Interviewer: The target is the OTU domain of zebrafish ubiquitin thioesterase OTU1: VERRVVPADNSCLFTSVNYVMEGGVYDPACASEMRGLIAQIVASDPTAYSEAVLGKTNEEYCTWIRRDDTWGGAIEVSILSKFYQCEICVVDTQTVRVDRFGEDAGYTKRVLLIYDGIHYDPLQKV

The starting binder is an antibody Fv: VH: QITLKESGPTLVKPTQTLTLTCTVSGFSLTSRGVNWIRQPPGKALEWLGVIYRNGYIAYNAAFMSRLTITKDNSKNQVVLTMNNMDPVDTATYYCARPDSSSTSIALAYWGQGTLVTVSS VL: DIQMTQSPSSLSASVGDRVTITCKASQDVSIILAWYQQKPGKAPKLLIYDASTRATGVPDRFSGSGYGTDFTFTISSLQPEDIATYFCQQPWALPYTFGQGTKLEIK

Modelled complex:
Amino acid sequence: VERRVVPADNSCLFTSVNYVMEGGVYDPACASEMRGLIAQIVASDPTAYSEAVLGKTNEEYCTWIRRDDTWGGAIEVSILSKFYQCEICVVDTQTVRVDRFGEDAGYTKRVLLIYDGIHYDPLQKV
Amino acid sequence: QITLKESGPTLVKPTQTLTLTCTVSGFSLTSRGVNWIRQPPGKALEWLGVIYRNGYIAYNAAFMSRLTITKDNSKNQVVLTMNNMDPVDTATYYCARPDSSSTSIALAYWGQGTLVTVSS
Amino acid sequence: DIQMTQSPSSLSASVGDRVTITCKASQDVSIILAWYQQKPGKAPKLLIYDASTRATGVPDRFSGSGYGTDFTFTISSLQPEDIATYFCQQPWALPYTFGQGTKLEIK
């Protein structure tokens, strides 16, 4: 695999996920749509996405994630793994570990991201 | 120019299956999802479901037992299939999509709609 | 499902009048609320999204406000071409739900 660099902004998780899911295309317009989608998924299932899971109320989370200055993390990767029906593996260079999202769901497709503690980039199979 | 256009039969008999096609242009179905909405005469709009760009589908639970949405990206077509039609399903059926510039996912582009009458 | 209730169900006003329509959501939807205009025999047209943001090409006489559960749509100076039914809609959560509509007529 080979690291492909996306712009280091607040939305790099979303643009990295779009890149690996959509054939290696950086699309900066995708971030707003993905934030809205995540917010809508969370708002639509408050039992699954409770304050205990989110660390804030369901409404607060859904308002928060829609802002373009917020950073995506594990909750968002988990939701996107389920949405795309795809295992997402995050290679963390700071801890030298791989976090696997959706590994128990029986998905046949896997994509990889690299994370340095601040920034996400896609890893593309070469 | 973004357009959506609904086509299909305008008259179906009770118990029959309705099939409607939404043909899109000016955007790719790999880039945007498409929603189906209906409006019974003189009544409020009812959201039926959405098929997203990745093929994932969400249905309104009230209709999901008899509703199927599919698409063909290469043909620019989204297809709604609704089984076991009843006179109460008489409505104008629309396809619509959001504008990508907002996280609100409000429906910015609508087809003209097609009236489907369900009667004997 | 989130219920959207509009008031009034119909109203009649003169050209130049300020018209106000309200929409109440059965739960908090933040600012995630849209307003549509529907003329007879036509598809809905998006006027306002995010409670107060006008869609492209929408005249500035149309405005919206509100947060949470209580929302207001205003036409500052009614024009003859504004004869239509107006709907609110929440895209906060699925299923999307719409208000029953407010039919606006010109005296």

Where does it sit?

Designer: On a mostly helical surface that includes Glu33, Gln40, Arg66 and the hydrophobic Leu37, Phe83 and Tyr84. Binder residues carry HC or LC, for heavy or light chain, and unmarked residues are the target's. Numbering is sequential along each chain. All structures and outcomes are computed, not measured, and may be mistaken.

Interviewer: HC Thr103 touches Ser32 and Arg66, HC Ala108 has no lasting contact, and LC Pro91's backbone hydrogen-bonds to Gln40. Does HC T103S/A108L with LC P91S leave affinity intact?

Designer: Yes, predicted affinity is intact, and the starting design stays. Both serines keep the old contacts, which probably explains the tie.

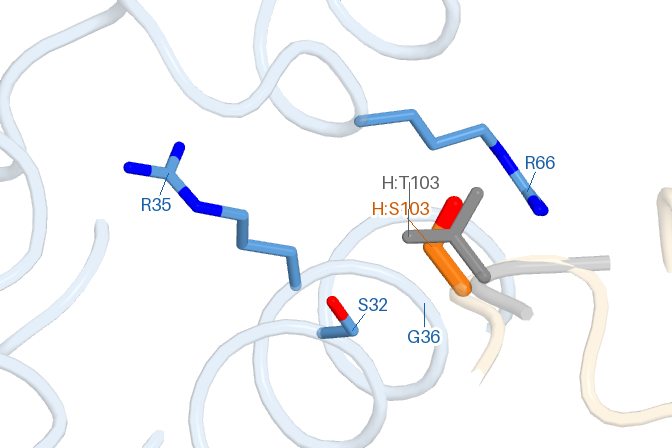
HC T103S by Ser32 and Arg66, with the old side chain gray, the new orange and target residues blue. The close-ups each come from a single predicted structure, whose polar contacts are dashed; a bond that most other predictions lack is treated as absent in the text.

Interviewer: LC Asp28 lies against the like-charged Glu59. Does LC D28Y compromise binding?

Designer: No, it is predicted to match the start. Tyrosine meets Glu59 without repulsion, but losses elsewhere, including LC Ser30's hydrogen bond to Thr63, may offset that.

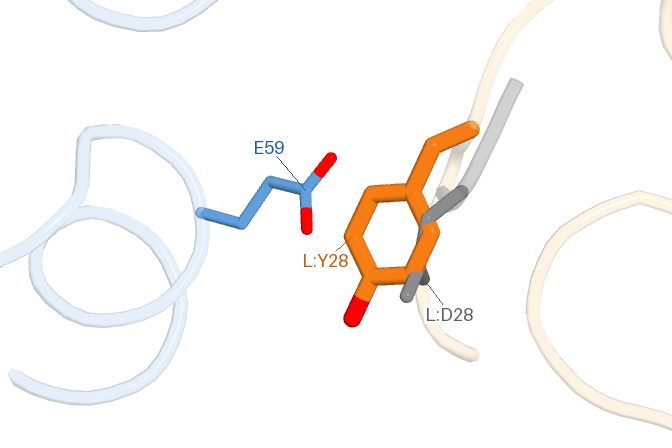
LC D28Y beside Glu59.

Interviewer: HC Arg53 hydrogen-bonds to Asn18 and salt-bridges Glu33. With HC R53S, is binding tightened or loosened?

Designer: Seemingly neither, in the prediction. Serine makes no stable contact, suggesting that arginine's polar links add little overall.

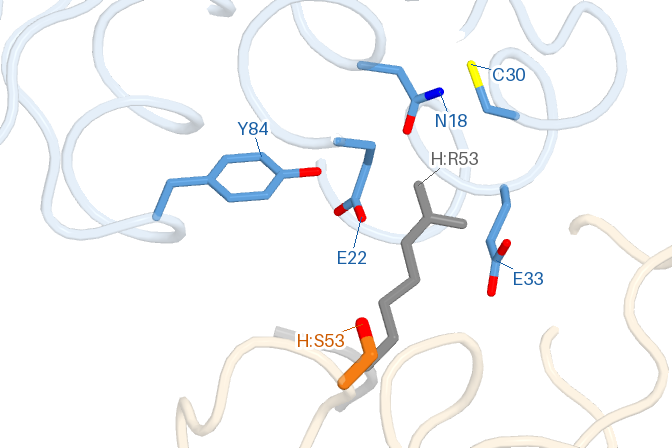
HC R53S near Asn18 and Glu33.

Interviewer: HC Tyr52 touches Leu37 and Phe83 and, like LC Tyr96, hydrogen-bonds to Gln40. HC Thr103 meets Ser32 and Arg66. Does affinity survive HC Y52V/T103L with LC Y96E?

Designer: No, predicted affinity drops. HC Val52 touches only Glu33, HC Leu103 loses Ser32, and LC Glu96 bonds to Gln40 without packing against it. Lost aromatic packing is plausible, though no edit is isolated.

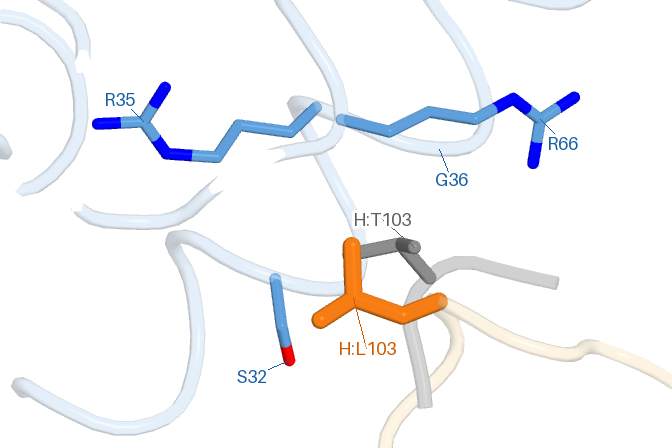
HC T103L by Ser32 and Arg66.

Interviewer: HC Ser100 grazes Ala29 and Ser32. Does HC S100V compromise binding?

Designer: No, it's a slight predicted improvement, making this mutant the best design so far. Valine also brushes Glu33, perhaps burying a little more surface.

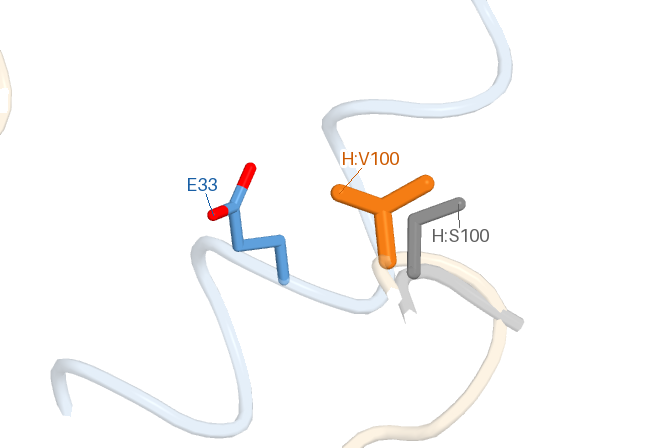
HC S100V beside Glu33.

Interviewer: HC Arg53 now engages Asn18, Glu22 and Glu33; HC Ile105, Gly36 and Leu37; and LC Leu94, Gln40 and Ser44. Does HC R53L/I105W with LC L94Y tighten or loosen binding?

Designer: Neither, as modelled, so it isn't kept. HC Trp105 adds Glu33 and Gln40, but HC Leu53 only skims Glu33, and LC Tyr94 holds just Ser44. Gains and losses may cancel.

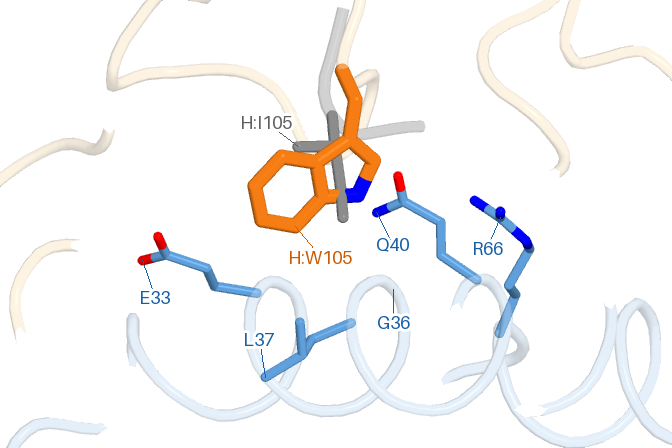
HC I105W among Glu33, Gly36, Leu37 and Gln40.

Interviewer: HC Thr103 rests on Ser32 and Arg66. Does HC T103P leave affinity intact?

Designer: No, computed affinity falls. Proline gains a backbone hydrogen bond to Arg66, but both it and LC Trp92 lose their packing there, which may be the cost.

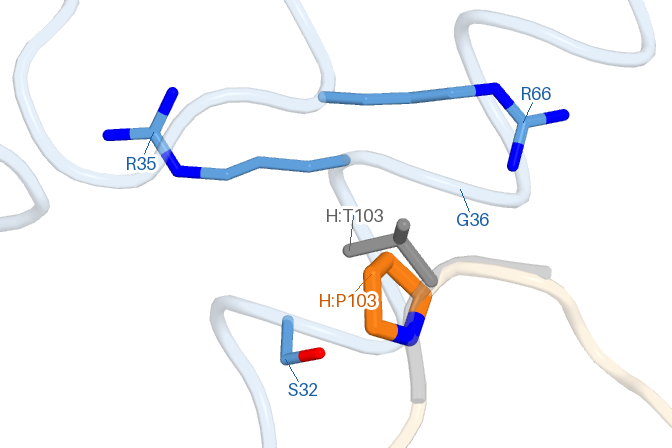
HC T103P by Ser32 and Arg66.

Interviewer: HC T103P/I105L changes that threonine plus the isoleucine on Gly36 and Leu37. Does it compromise binding?

Designer: No, predicted binding improves slightly, and both edits carry forward. HC Pro103 lies against Ser32 and Arg66, and HC Leu105 against Glu33 and Gly36. Since proline alone does worse, leucine seems to help it fit.

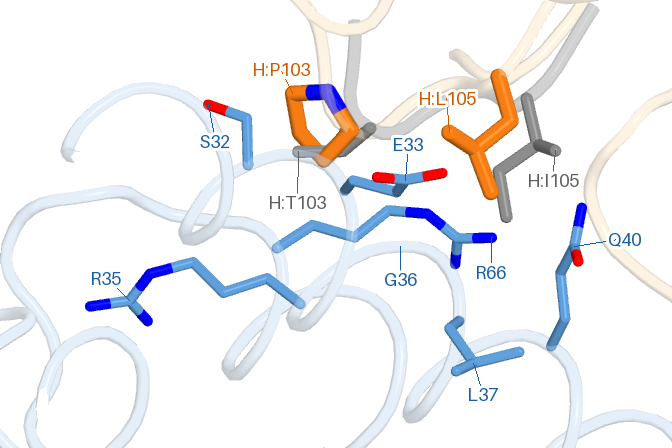
HC T103P/I105L near Ser32, Glu33, Gly36 and Arg66.

Interviewer: LC Ile32 leans on Arg66. With LC I32V, is binding tighter or looser?

Designer: Apparently neither, by prediction, so isoleucine stays. Valine still reaches Arg66, suggesting the extra carbon is dispensable.

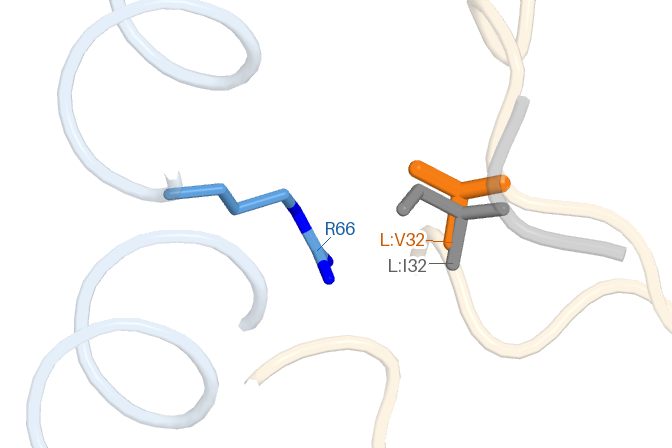
LC I32V beside Arg66.

Interviewer: HC Ser102 grazes Ser32, LC Trp92 spans Ala43, Glu59, Cys62 and Arg66, and LC Leu94's backbone bonds to Ser44. Does HC S102Y with LC W92L/L94T preserve affinity?

Designer: No, predicted affinity drops sharply. The mutant has no reliable placement, so its contacts are unknown. Losing the broad tryptophan ring is one candidate, but any of the edits could contribute.

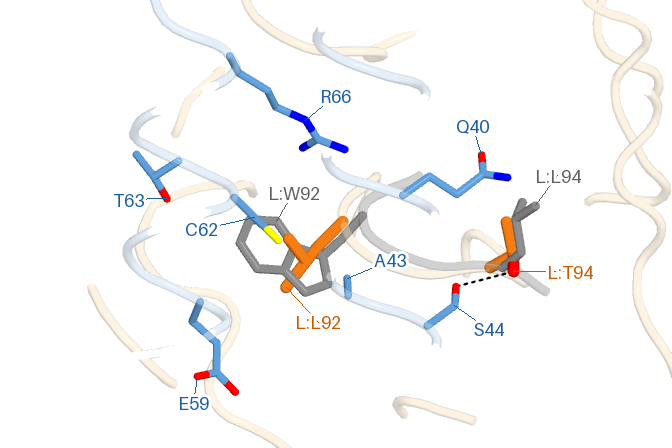
LC W92L/L94T with Ala43, Ser44, Glu59, Cys62 and Arg66.

Interviewer: LC Pro91's backbone bonds to Gln40. Does LC P91S alone compromise binding?

Designer: Yes, slightly, in the prediction. That bond persists while LC Ala93 leaves Ala43, but the contacts offer no clear explanation.

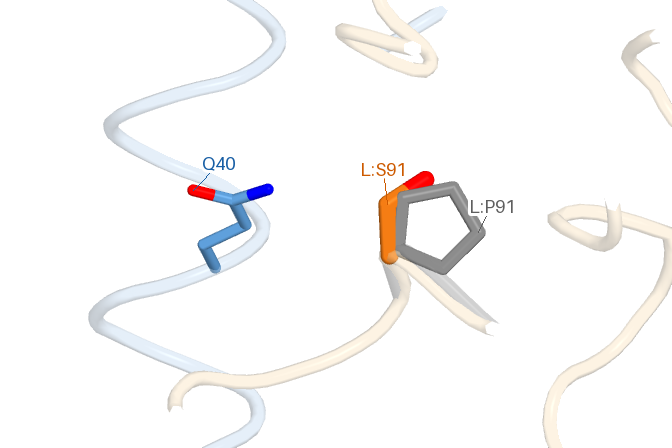
LC P91S beside Gln40.

Interviewer: HC Arg53 engages Asn18, Glu22 and Glu33; HC Val100, Glu33; and HC Pro103, Ser32 and Arg66. With HC R53S/V100S/P103S, is binding tightened or loosened?

Designer: Slightly tightened, as modelled, making this the best design so far. HC Ser53 has no persistent partner, HC Ser100's backbone bonds to Ser32, and HC Ser103 keeps the packing while hydrogen-bonding to Arg66. Those bonds may help, but the credit belongs to the set.

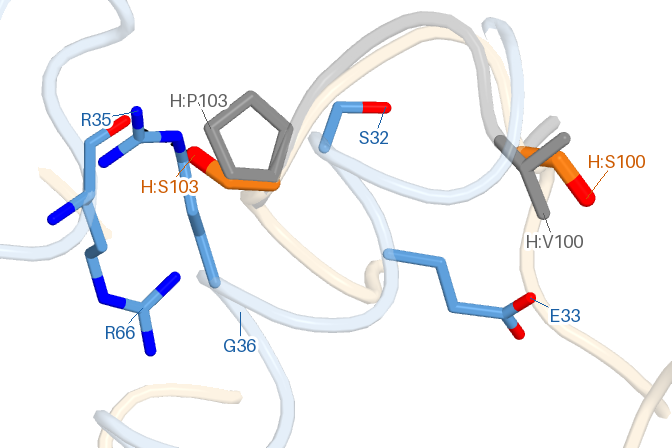
HC V100S/P103S near Ser32, Glu33 and Arg66.

Interviewer: HC Leu105 covers Glu33, Gly36 and Leu37. Does HC L105Y leave affinity intact?

Designer: Yes, expected affinity holds, and leucine stays. Tyrosine reaches Gln40 and bonds to Glu33's backbone, but HC Ser103 loses some contact with Arg66, possibly an even trade.

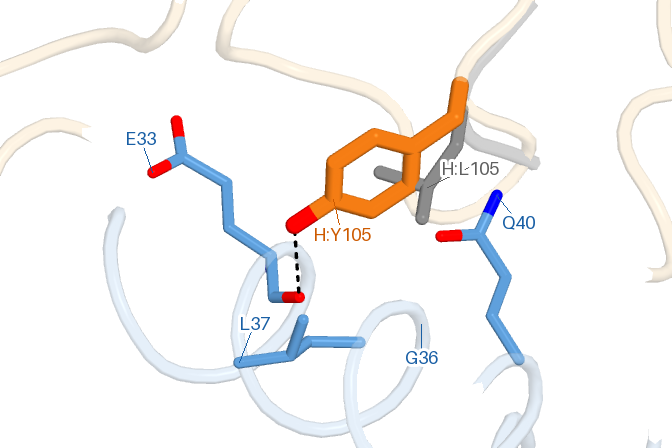
HC L105Y among Glu33, Gly36, Leu37 and Gln40.

Interviewer: LC Ser30 lightly contacts Glu59 and Thr63. Does LC S30L compromise binding?

Designer: Yes, severely, by prediction. Leucine presses against Glu59, and HC Asn54 loses its packing with Phe83. A greasy group may deprive the carboxylate of water, though the contacts hardly explain so large a loss.

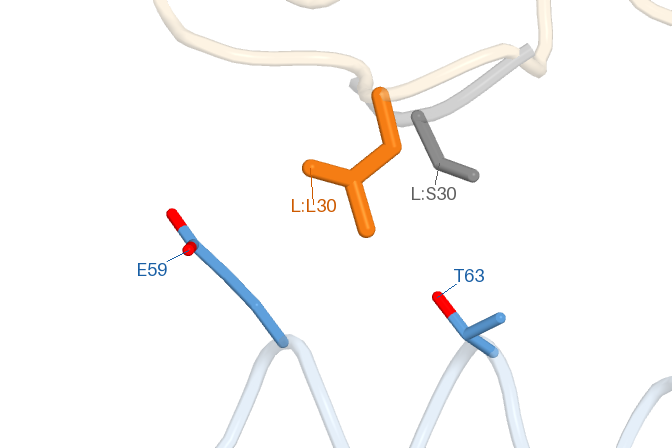
LC S30L by Glu59 and Thr63.

Interviewer: Back at LC Pro91, bonded to Gln40, does LC P91A tighten or loosen binding?

Designer: Seemingly neither, as computed, so proline stays. Alanine's backbone bonds to Gln40 and Arg66, contacts that apparently don't require the ring.

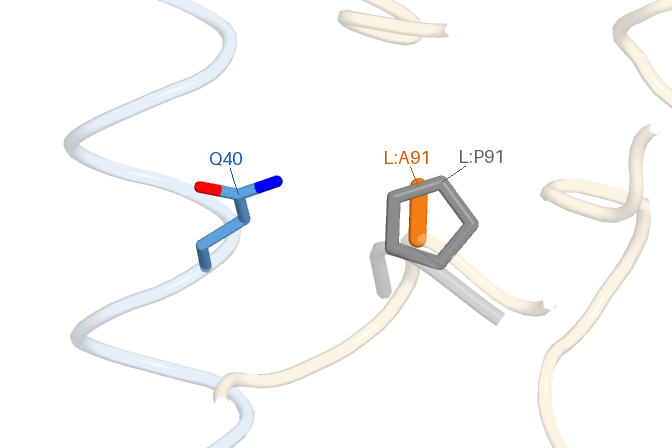
LC P91A beside Gln40.

Interviewer: HC Asn54 sits against Phe83 and Tyr84. Does HC N54V leave affinity intact?

Designer: Predicted affinity actually increases, and the edit is kept. Valine touches both rings and adds Leu37, while HC Tyr56 gains Ile41. A nonpolar side chain probably suits this patch better than an amide, which is costly to pull out of water.

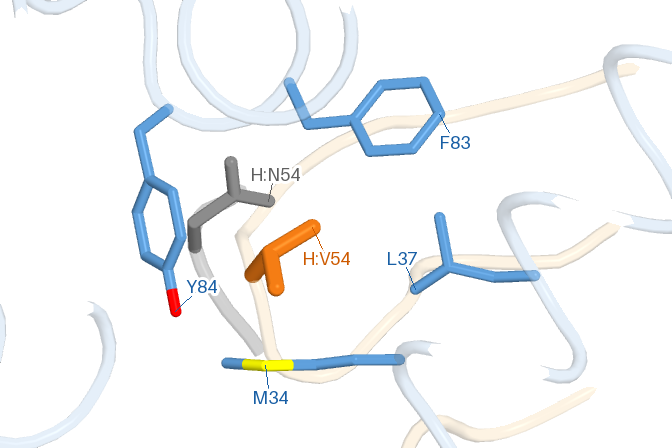
HC N54V near Leu37, Phe83 and Tyr84, with the old binder overlaid on the new pose.

Interviewer: Which design is best overall?

Designer: The one carrying HC R53S/N54V/T103S/I105L, predicted to bind far better than the start: VH: QITLKESGPTLVKPTQTLTLTCTVSGFSLTSRGVNWIRQPPGKALEWLGVIYSVGYIAYNAAFMSRLTITKDNSKNQVVLTMNNMDPVDTATYYCARPDSSSSSLALAYWGQGTLVTVSS VL: DIQMTQSPSSLSASVGDRVTITCKASQDVSIILAWYQQKPGKAPKLLIYDASTRATGVPDRFSGSGYGTDFTFTISSLQPEDIATYFCQQPWALPYTFGQGTKLEIK

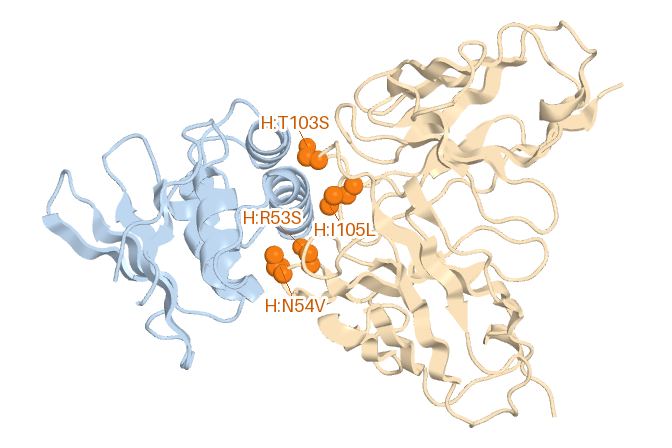
The final complex, target pale blue and binder pale orange, with side chains that differ from the start as orange spheres.

Interviewer: What does this target want from a binder?

Designer: The predictions favor hydrophobic cover over Leu37, Ile41, Phe83 and Tyr84, from a compact HC Val54 flanked by HC Tyr52 and HC Tyr56. They also favor HC Ser103 hydrogen-bonding to Arg66, in combination with HC Leu105 over Gly36, where aromatic bulk brings no evident gain. HC position 53 needs no charge, and its serine ends up hydrogen-bonded to Glu33.

The favored designs keep HC Tyr52 and LC Tyr96 on Gln40, LC Leu94 by Gln40 and Ser44, and LC Trp92 across Ala43, Glu59 and Cys62, though these are only ever changed alongside other edits. The predictions argue against leucine in place of the small, polar LC Ser30, against HC Pro103 without HC Leu105, and mildly against LC Ser91.